Scientist: The target is a Nocardia toxin of the PemK/MazF family: MNEPTSQGEIWLVHTIAGRQFTVVVVDSTHMVRRRPAVLCARVLAAREVPSSLALLTVPLGDNQVVGVHEVSAFTRCSFLEHKGRLSDAELEQLNVCLRARFEL

The starting binder is a nanobody, numbered sequentially along its chain: EVQLQASGGGLVQAGGSLRLSCAASGSIFEIPNMAWYRQSPGKERELVAKSQDGLTLYADSVKGRFTISNDAAKNTVDLQMNSLKPEDTAVYYCNALYLASGSEPKPLRRVWGQGTQVTVSS

Folding the sequences together gives this model.
């Protein structure tokens, strides 16, 4: 059914206010199904991230980045549509950013 | 906001044991990570032990002597320190990476406790 299962998945999610965001699952694959809410980072236009935080982003093309500078958790009911997944290279860079930002 | 309270430090002779405890309080949804760091005079703060998502990691210098354990129901993490050496003398700090309650989505944040002194005499 329609819920995330692994790190690096790209999803459309909604907030309580009804807004929709595109996010990447950043939780480790082991924890995605075990945690009460799923750790994610937003997909943003590159211009939306302050230049001082650019090292905490993962480029996705089309002037979009994964903003690892902010991580938050979404409950499973917030996940609307699976959009794809990061490439292996993007996933490796994601994990570099996560270690740098959160010492994970 | 979330606060961490560390306790259990003190003076002990080499070869002895101490148990440190750290309790988190405040608006917490979940604590994925709790850890102990230490800092000796003139040195940088270093990771001692980490409990993350059911997995533990120890600094090489304490492996086999220290044991980290957490109690998610009480939001506590303890550090059992055995076979203490003078080199373990330091201020010990607990640290948590937690999900704050009260908003959606739930932000992931880091918080540090106040230090507790451990002194190991030779």
């Amino acid at each position: 059914m329609n819920e995330p299962t692994s790190q690096g998945e790209i999803w459309l999610v909604h907030t309580i206010a009804g807004r929709q965001f595109t996010v990447v699952v950043v939780d480790s694959t082991h924890m995605v199904r075990r945690r009460p809410a799923v750790l994610c980072a937003r997909v943003l236009a590159a211009r939306e991230v302050p230049s001082s935080l650019a090292l905490l982003t993962v480029p996705l093309g089309d002037n979009q980045v994964v903003g690892v500078h902010e991580v938050s958790a979404f409950t499973r009911c917030s996940f609307l549509e699976h959009k794809g997944r990061l490439s292996d290279a993007e996933l490796e860079q994601l994990n570099v950013c996560l270690r740098a930002r959160f010492e994970l | 906001e979330v606060q961490l309270q560390a306790s259990g430090g003190g003076l002990v002779q080499a070869g002895g044991s101490l148990r440190l405890s750290c309790a988190a309080s405040g608006s917490i949804f979940e604590i994925p990570n709790m850890a102990w760091y230490r800092q000796s005079p003139g040195k940088e703060r270093e990771l001692v032990a980490k409990s993350q998502d059911g997995l533990t990691l120890y600094a090489d210098s304490v492996k086999g002597r220290f044991t980290i354990s957490n109690d998610a129901a009480k939001n506590t993490v303890d550090l059992q320190m055995n076979s203490l050496k003078p080199e373990d003398t330091a201020v010990y700090y607990c640290n948590a990476l937690y999900l704050a309650s009260g908003s959606e989505p739930k932000p992931l944040r880091r918080v540090w406790g106040q230090g507790t002194q451990v002194t190991v005499s030779s």

Where does it sit?

Colleague: Every structure and binding outcome here is computed, not measured. The nanobody's CDR3 runs along target V71 to F74 and reaches target I16, L39 and F102. CDR1 and CDR2 meet target M31 and the R35 to A37 loop, while framework Y37 hydrogen-bonds to target E103. Each trial is compared with the parent, the best design so far.

Scientist: Would F29→M, L97→K and K106→Q be a gain or a loss?

Colleague: A large predicted loss. In the parent, F29 in CDR1 rests on target P36 and A37, while in CDR3, L97 meets target F102 and K106 pairs backbones with target A73. The variant has no reliable placement. Lysine's charge may suit the phenyl ring's surroundings poorly.

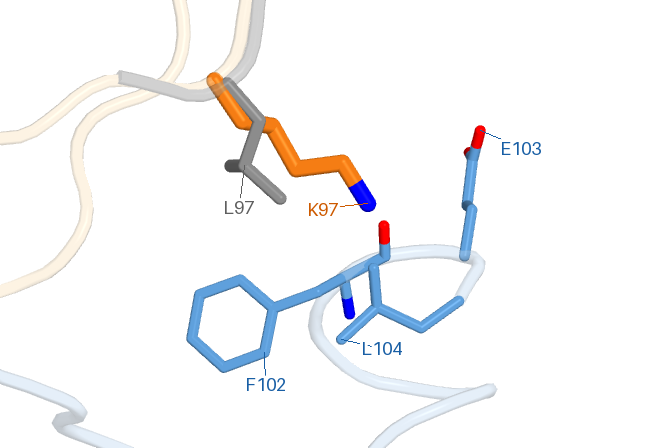
L97→K on the parent's pose near target F102, E103 and L104, with the old side chain gray, the new orange and target residues blue. Throughout, dashed lines are the polar contacts of just the one model drawn; a bond that most other predictions lack is treated as absent in the text.

Scientist: Does a P32→I, L99→I, L108→F variant bind more tightly?

Colleague: No, predicted binding is much weaker. P32 in CDR1 touched target R35. In CDR3, L99 lay against target L39 and A73, and L108 against target V71 and F102. The replacements are nonpolar, so shape may matter, but the new pose is uncertain.

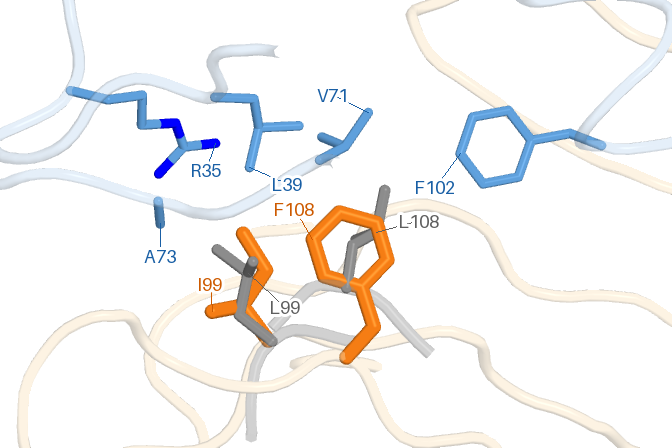
L108→F and L99→I near target L39, V71, A73 and F102.

Scientist: Do Q52→L and R110→A do anything to binding?

Colleague: Yes, they greatly weaken it in the prediction. Position 52 in CDR2 merely grazes the target either way. Alanine loses the hydrogen bond from CDR3's R110 to target F102's backbone, the likelier cause, although L108 gains contact with target L39.

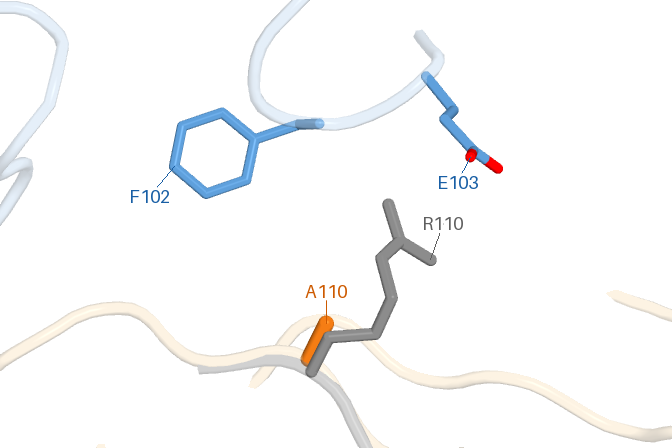
R110→A beside target F102 and E103.

Scientist: Does a P32→L, L99→F, P105→F variant show enhanced affinity?

Colleague: No, predicted affinity is sharply diminished. P105 in CDR3 sat against target S72 and F74. Replacing both prolines frees the backbone, and phenylalanine could crowd L99's spot, though no dependable pose emerges to check this.

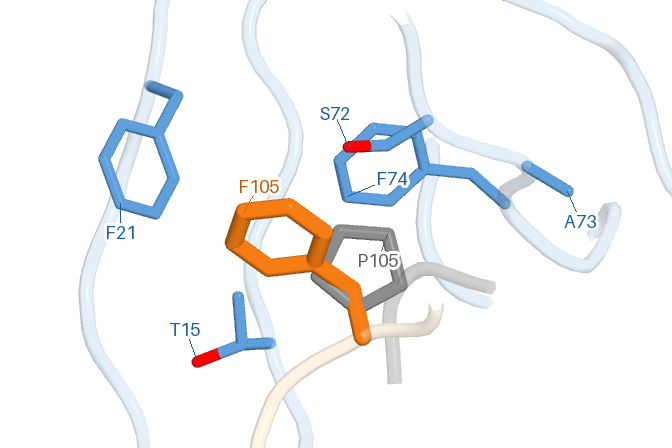
P105→F near target F21, S72 and F74.

Scientist: Do K106→S and L108→E bring about stronger binding?

Colleague: No, modelled binding weakens greatly, and the placement becomes uncertain. Both positions hydrogen-bonded through their backbones, to target A73 and V71 respectively. Glutamate also brings charge where leucine covered target V71 and F102, which is probably costly.

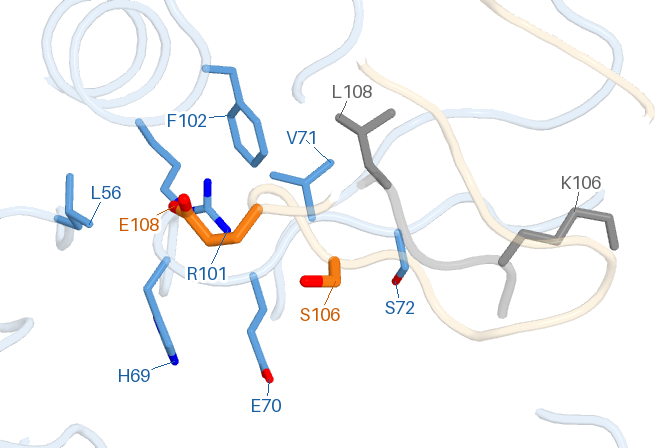
L108→E and K106→S on the parent's pose near target V71, S72 and F102.

Scientist: Are D53→I, L99→V and P105→V favourable?

Colleague: No, they are predicted to be very unfavourable. D53 in CDR2 touched target M31 and formed a salt bridge with target R35, despite the like-charged target D27 nearby. Isoleucine cannot make that bridge, and valine shortens L99's reach. No convincing pose results.

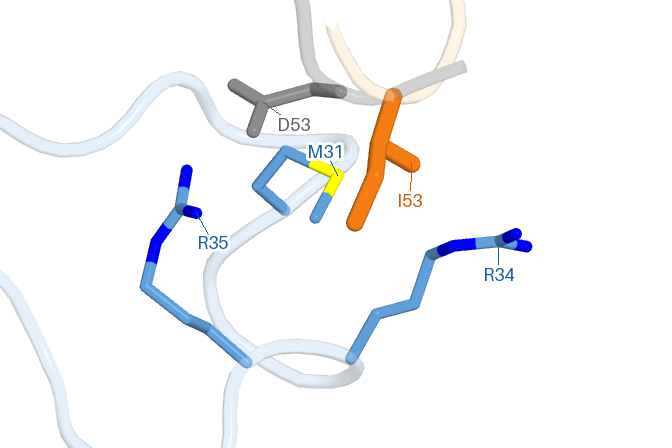
D53→I on the parent's pose near target M31, R34 and R35.

Scientist: Would E30→I, K50→R and L99→A be a gain or a loss?

Colleague: A heavy predicted loss, without a trustworthy pose. E30 in CDR1 bridged to target R35, while K50 in CDR2 only brushed target E103 and L104. Alanine removes most of the side chain that met target L39, perhaps leaving a gap.

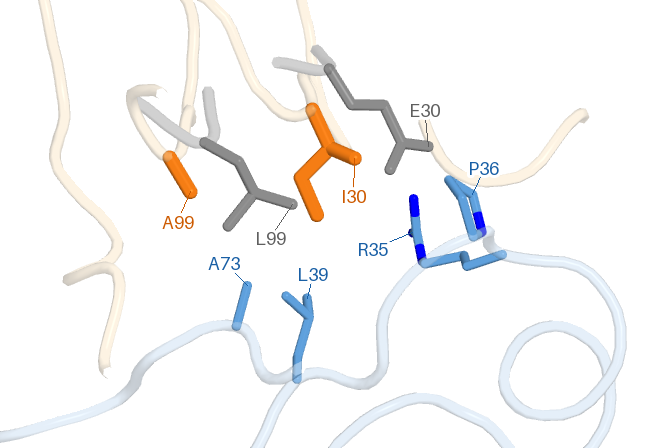
E30→I and L99→A near target R35, P36, L39 and A73.

Scientist: Does an L97→I, L99→M variant bind more tightly?

Colleague: No, it is expected to bind far more weakly, and its position is unresolved. Both substitutions preserve hydrophobicity and roughly preserve size, suggesting that target F102, or L39 and A73, favor leucine's particular shape.

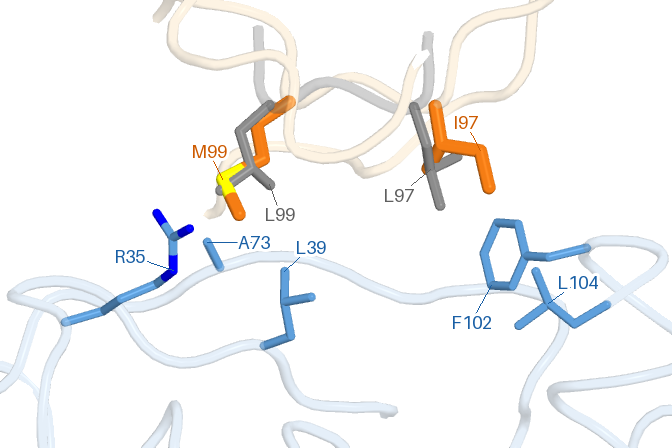
L99→M and L97→I near target L39, A73, F102 and L104.

Scientist: Do P32→R, K106→Y and R110→E do anything to binding?

Colleague: Yes, they severely weaken predicted binding, leaving no settled pose. Arginine at 32 could repel target R35. Glutamate at 110 cannot donate arginine's hydrogen bond to target F102 and could repel target E103.

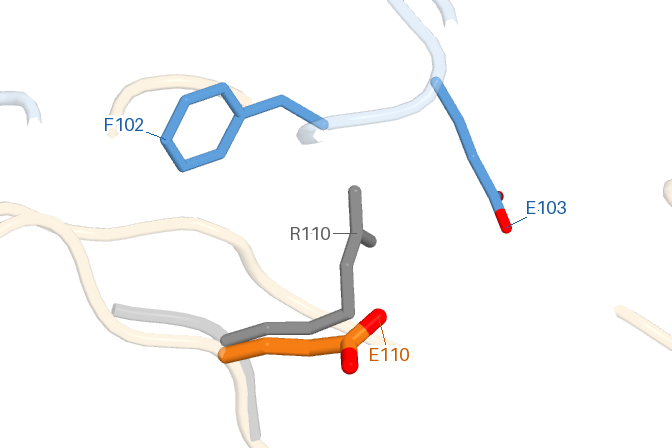
R110→E on the parent's pose beside target F102 and E103.

Scientist: Does an L57→N, P107→S variant show enhanced affinity?

Colleague: No, computed affinity is diminished. Position 57 in CDR2 makes no lasting contact either way. In CDR3, serine skims target V71 and S72 as proline did, plus E70. L97 and L108 even gain contacts, so the interface doesn't explain the drop.

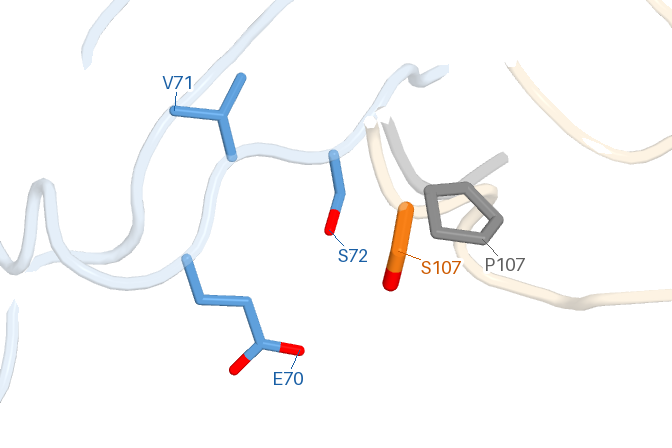
P107→S beside target E70, V71 and S72.

Scientist: Do E30→W and P32→Y bring about stronger binding?

Colleague: No, predicted binding roughly matches the parent's. Tryptophan keeps target P36 but loses the R35 salt bridge, and binder F29 leaves target A37. Tyrosine keeps target R35 and reaches target L39 and L104, with binder L97 also meeting the latter. These changes may cancel.

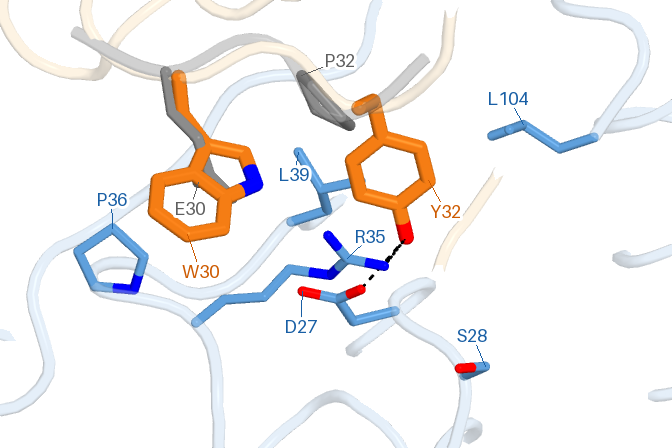
P32→Y and E30→W near target R35, P36, L39 and L104.

Scientist: Are D53→H and L99→R favourable?

Colleague: No, strongly unfavourable in the prediction, with no credible placement. Histidine gives up the negative charge facing target R35, and arginine puts a charge against nonpolar target L39 and A73. Either could be responsible.

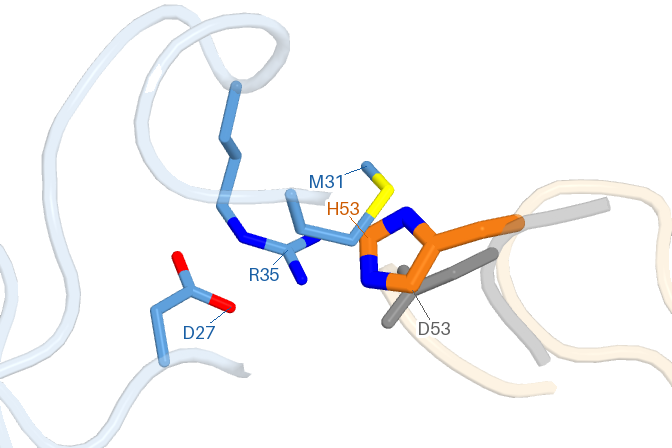
D53→H on the parent's pose near target D27, M31 and R35.

Scientist: Would E30→D, K106→F and P107→L be a gain or a loss?

Colleague: A predicted gain, and this becomes the parent. F106 keeps the backbone bond to target A73 and now lies against that residue, while L107 settles against target E70. That added packing may outweigh D30's loss of the R35 salt bridge. Binder L97 also gains target L104, P105 gains target F21, and CDR3's E104 shifts from target I16 to T15.

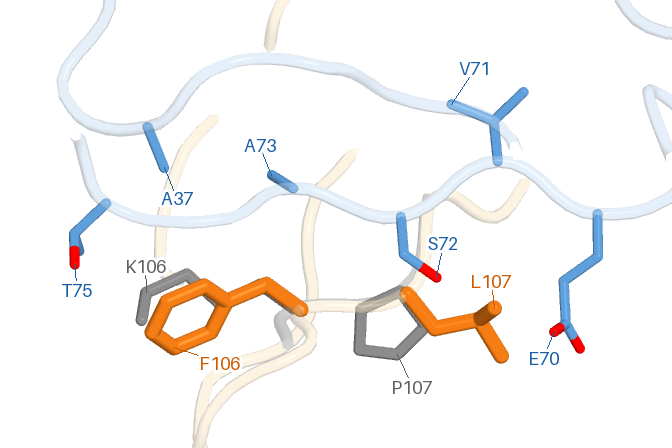
K106→F and P107→L near target A37, E70, S72 and A73.

Scientist: Does adding D30→P, D53→N and L108→E make it bind more tightly?

Colleague: No, modelled binding is far weaker and the pose unreliable. Proline constrains CDR1 beside target P36, asparagine removes the charge paired with target R35, and glutamate again replaces leucine against target V71 and F102.

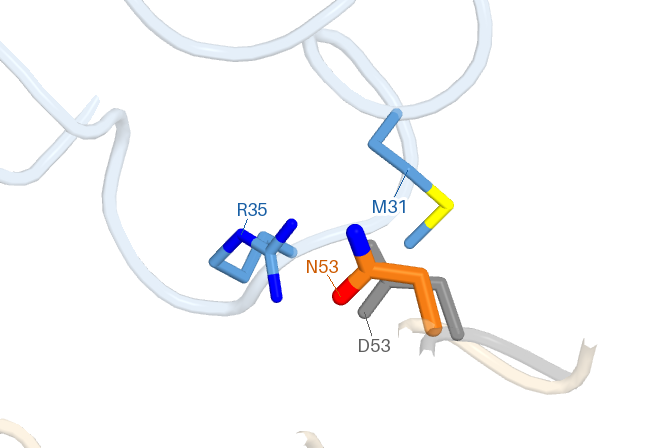
D53→N on the parent's pose near target M31 and R35.

Scientist: Do D30→T, D53→A and L107→M do anything to binding?

Colleague: Yes, they weaken it drastically in the prediction, and the placement is doubtful. D30 touched target P36, and L107 target E70. Alanine at 53 leaves target R35 without its salt bridge, a plausible culprit shared by every substitution there.

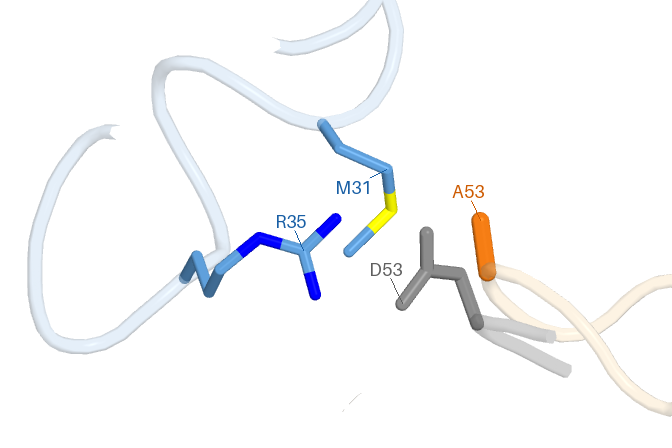
D53→A on the parent's pose near target M31 and R35.

Scientist: Does an L97→V, P105→F variant show enhanced affinity?

Colleague: No, expected affinity is greatly diminished. Valine may fall short of target F102 and L104, while phenylalanine may not fit where proline nestled against target F21 and F74. The pose is too uncertain to tell.

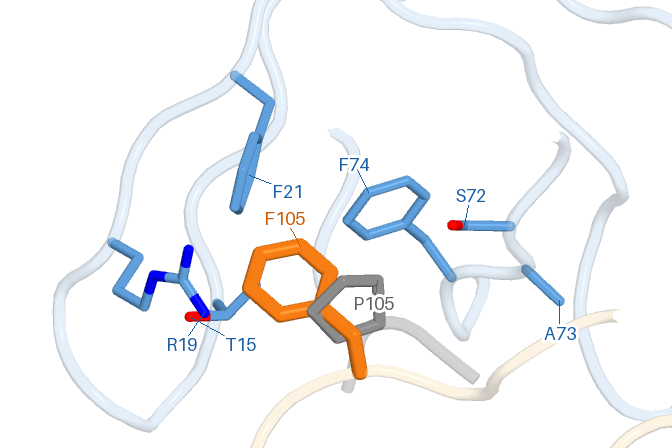
P105→F on the parent's pose near target T15, F21 and F74.

Scientist: Do F29→L and L107→I bring about stronger binding?

Colleague: Yes, stronger binding is predicted, and both carry forward. L29 keeps target P36 but releases A37. I107 adds target S72 to its E70 contact, perhaps because its branched shape suits an extended backbone. D30 now bridges to target R35, although D53 again sits near target D27.

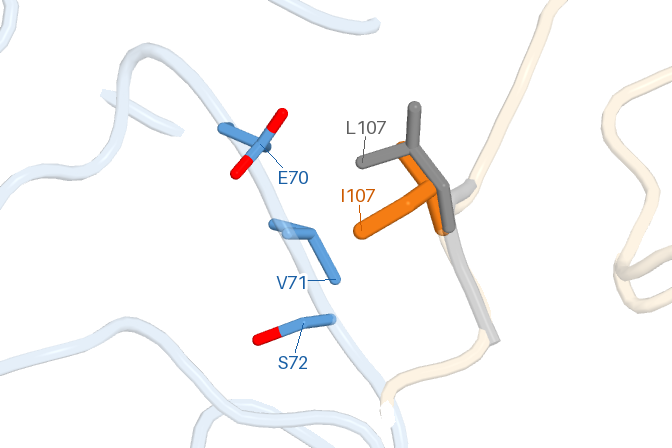
L107→I beside target E70, V71 and S72.

Scientist: Are E104→D, F106→K and R110→M favourable?

Colleague: No, they are predicted to be unfavourable. In the parent, E104 hydrogen-bonds to target T75 and S78, and F106 covers target A37 and A73. The binder now adopts a different pose, with neither replacement steadily engaged. M110 meets target P59 and N63, abandoning the bond to F102.

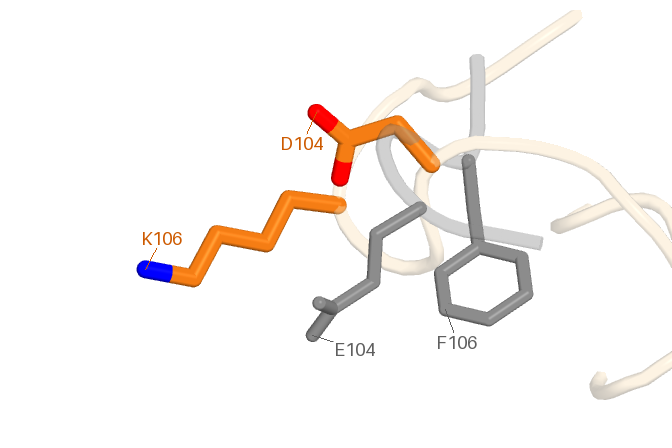
E104→D and F106→K, with the parent laid onto the new pose and no target residue close enough to draw.

Scientist: Would L97→I and F106→I be a gain or a loss?

Colleague: A large predicted loss. I97 retains target F102 but loses L104. I106 keeps its packing and backbone bond with target A73 but loses A37. Binder E104 also lets go of target F74 and its hydrogen bonds to T75, so altered packing may shift the loop.

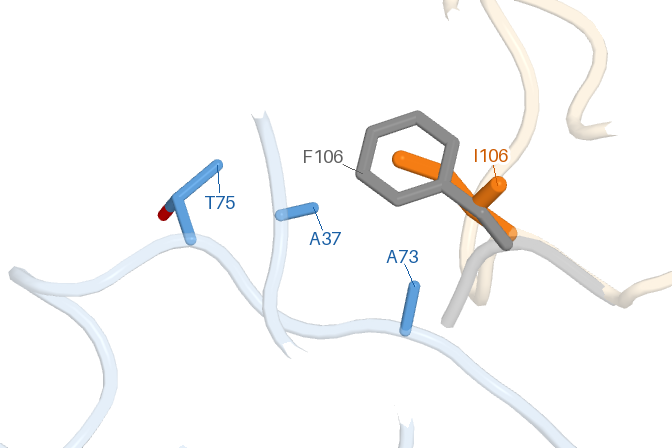
F106→I near target A37, A73 and T75.

Scientist: Which design comes out best?

Colleague: The one carrying F29→L, E30→D, K106→F and P107→I, with a confidently modelled interface and much stronger predicted binding than the start: EVQLQASGGGLVQAGGSLRLSCAASGSILDIPNMAWYRQSPGKERELVAKSQDGLTLYADSVKGRFTISNDAAKNTVDLQMNSLKPEDTAVYYCNALYLASGSEPFILRRVWGQGTQVTVSS

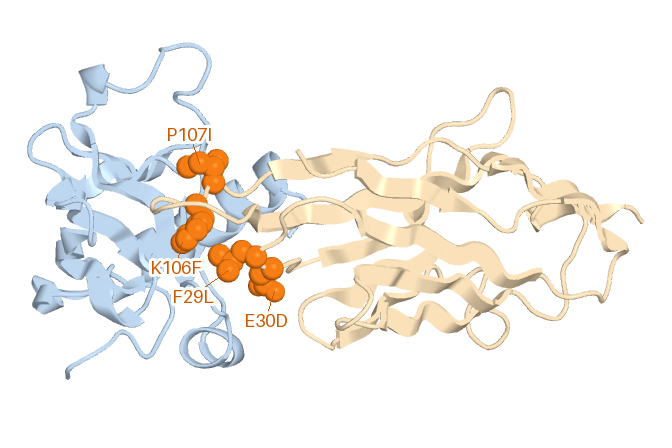
The final complex, target pale blue and binder pale orange, with side chains that differ from the start as orange spheres.

Scientist: What does this target want from a binder?

Colleague: No substitution was tested alone, so individual roles are inferred. The predictions favor a CDR3 whose positions 106 and 108 pair backbones with target A73 and V71. They favor leucines at 97, 99 and 108 against the nonpolar patch around target L39 and F102, proline at 105, phenylalanine at 106 and isoleucine at 107. Binder E104, R110 and Y37 supply hydrogen bonds, and D53 pairs with target R35. CDR1 seems more tolerant, with L29 and D30 in the best design. The predictions argue against charging or reshaping those leucines, removing D53's charge, or replacing P105 or R110.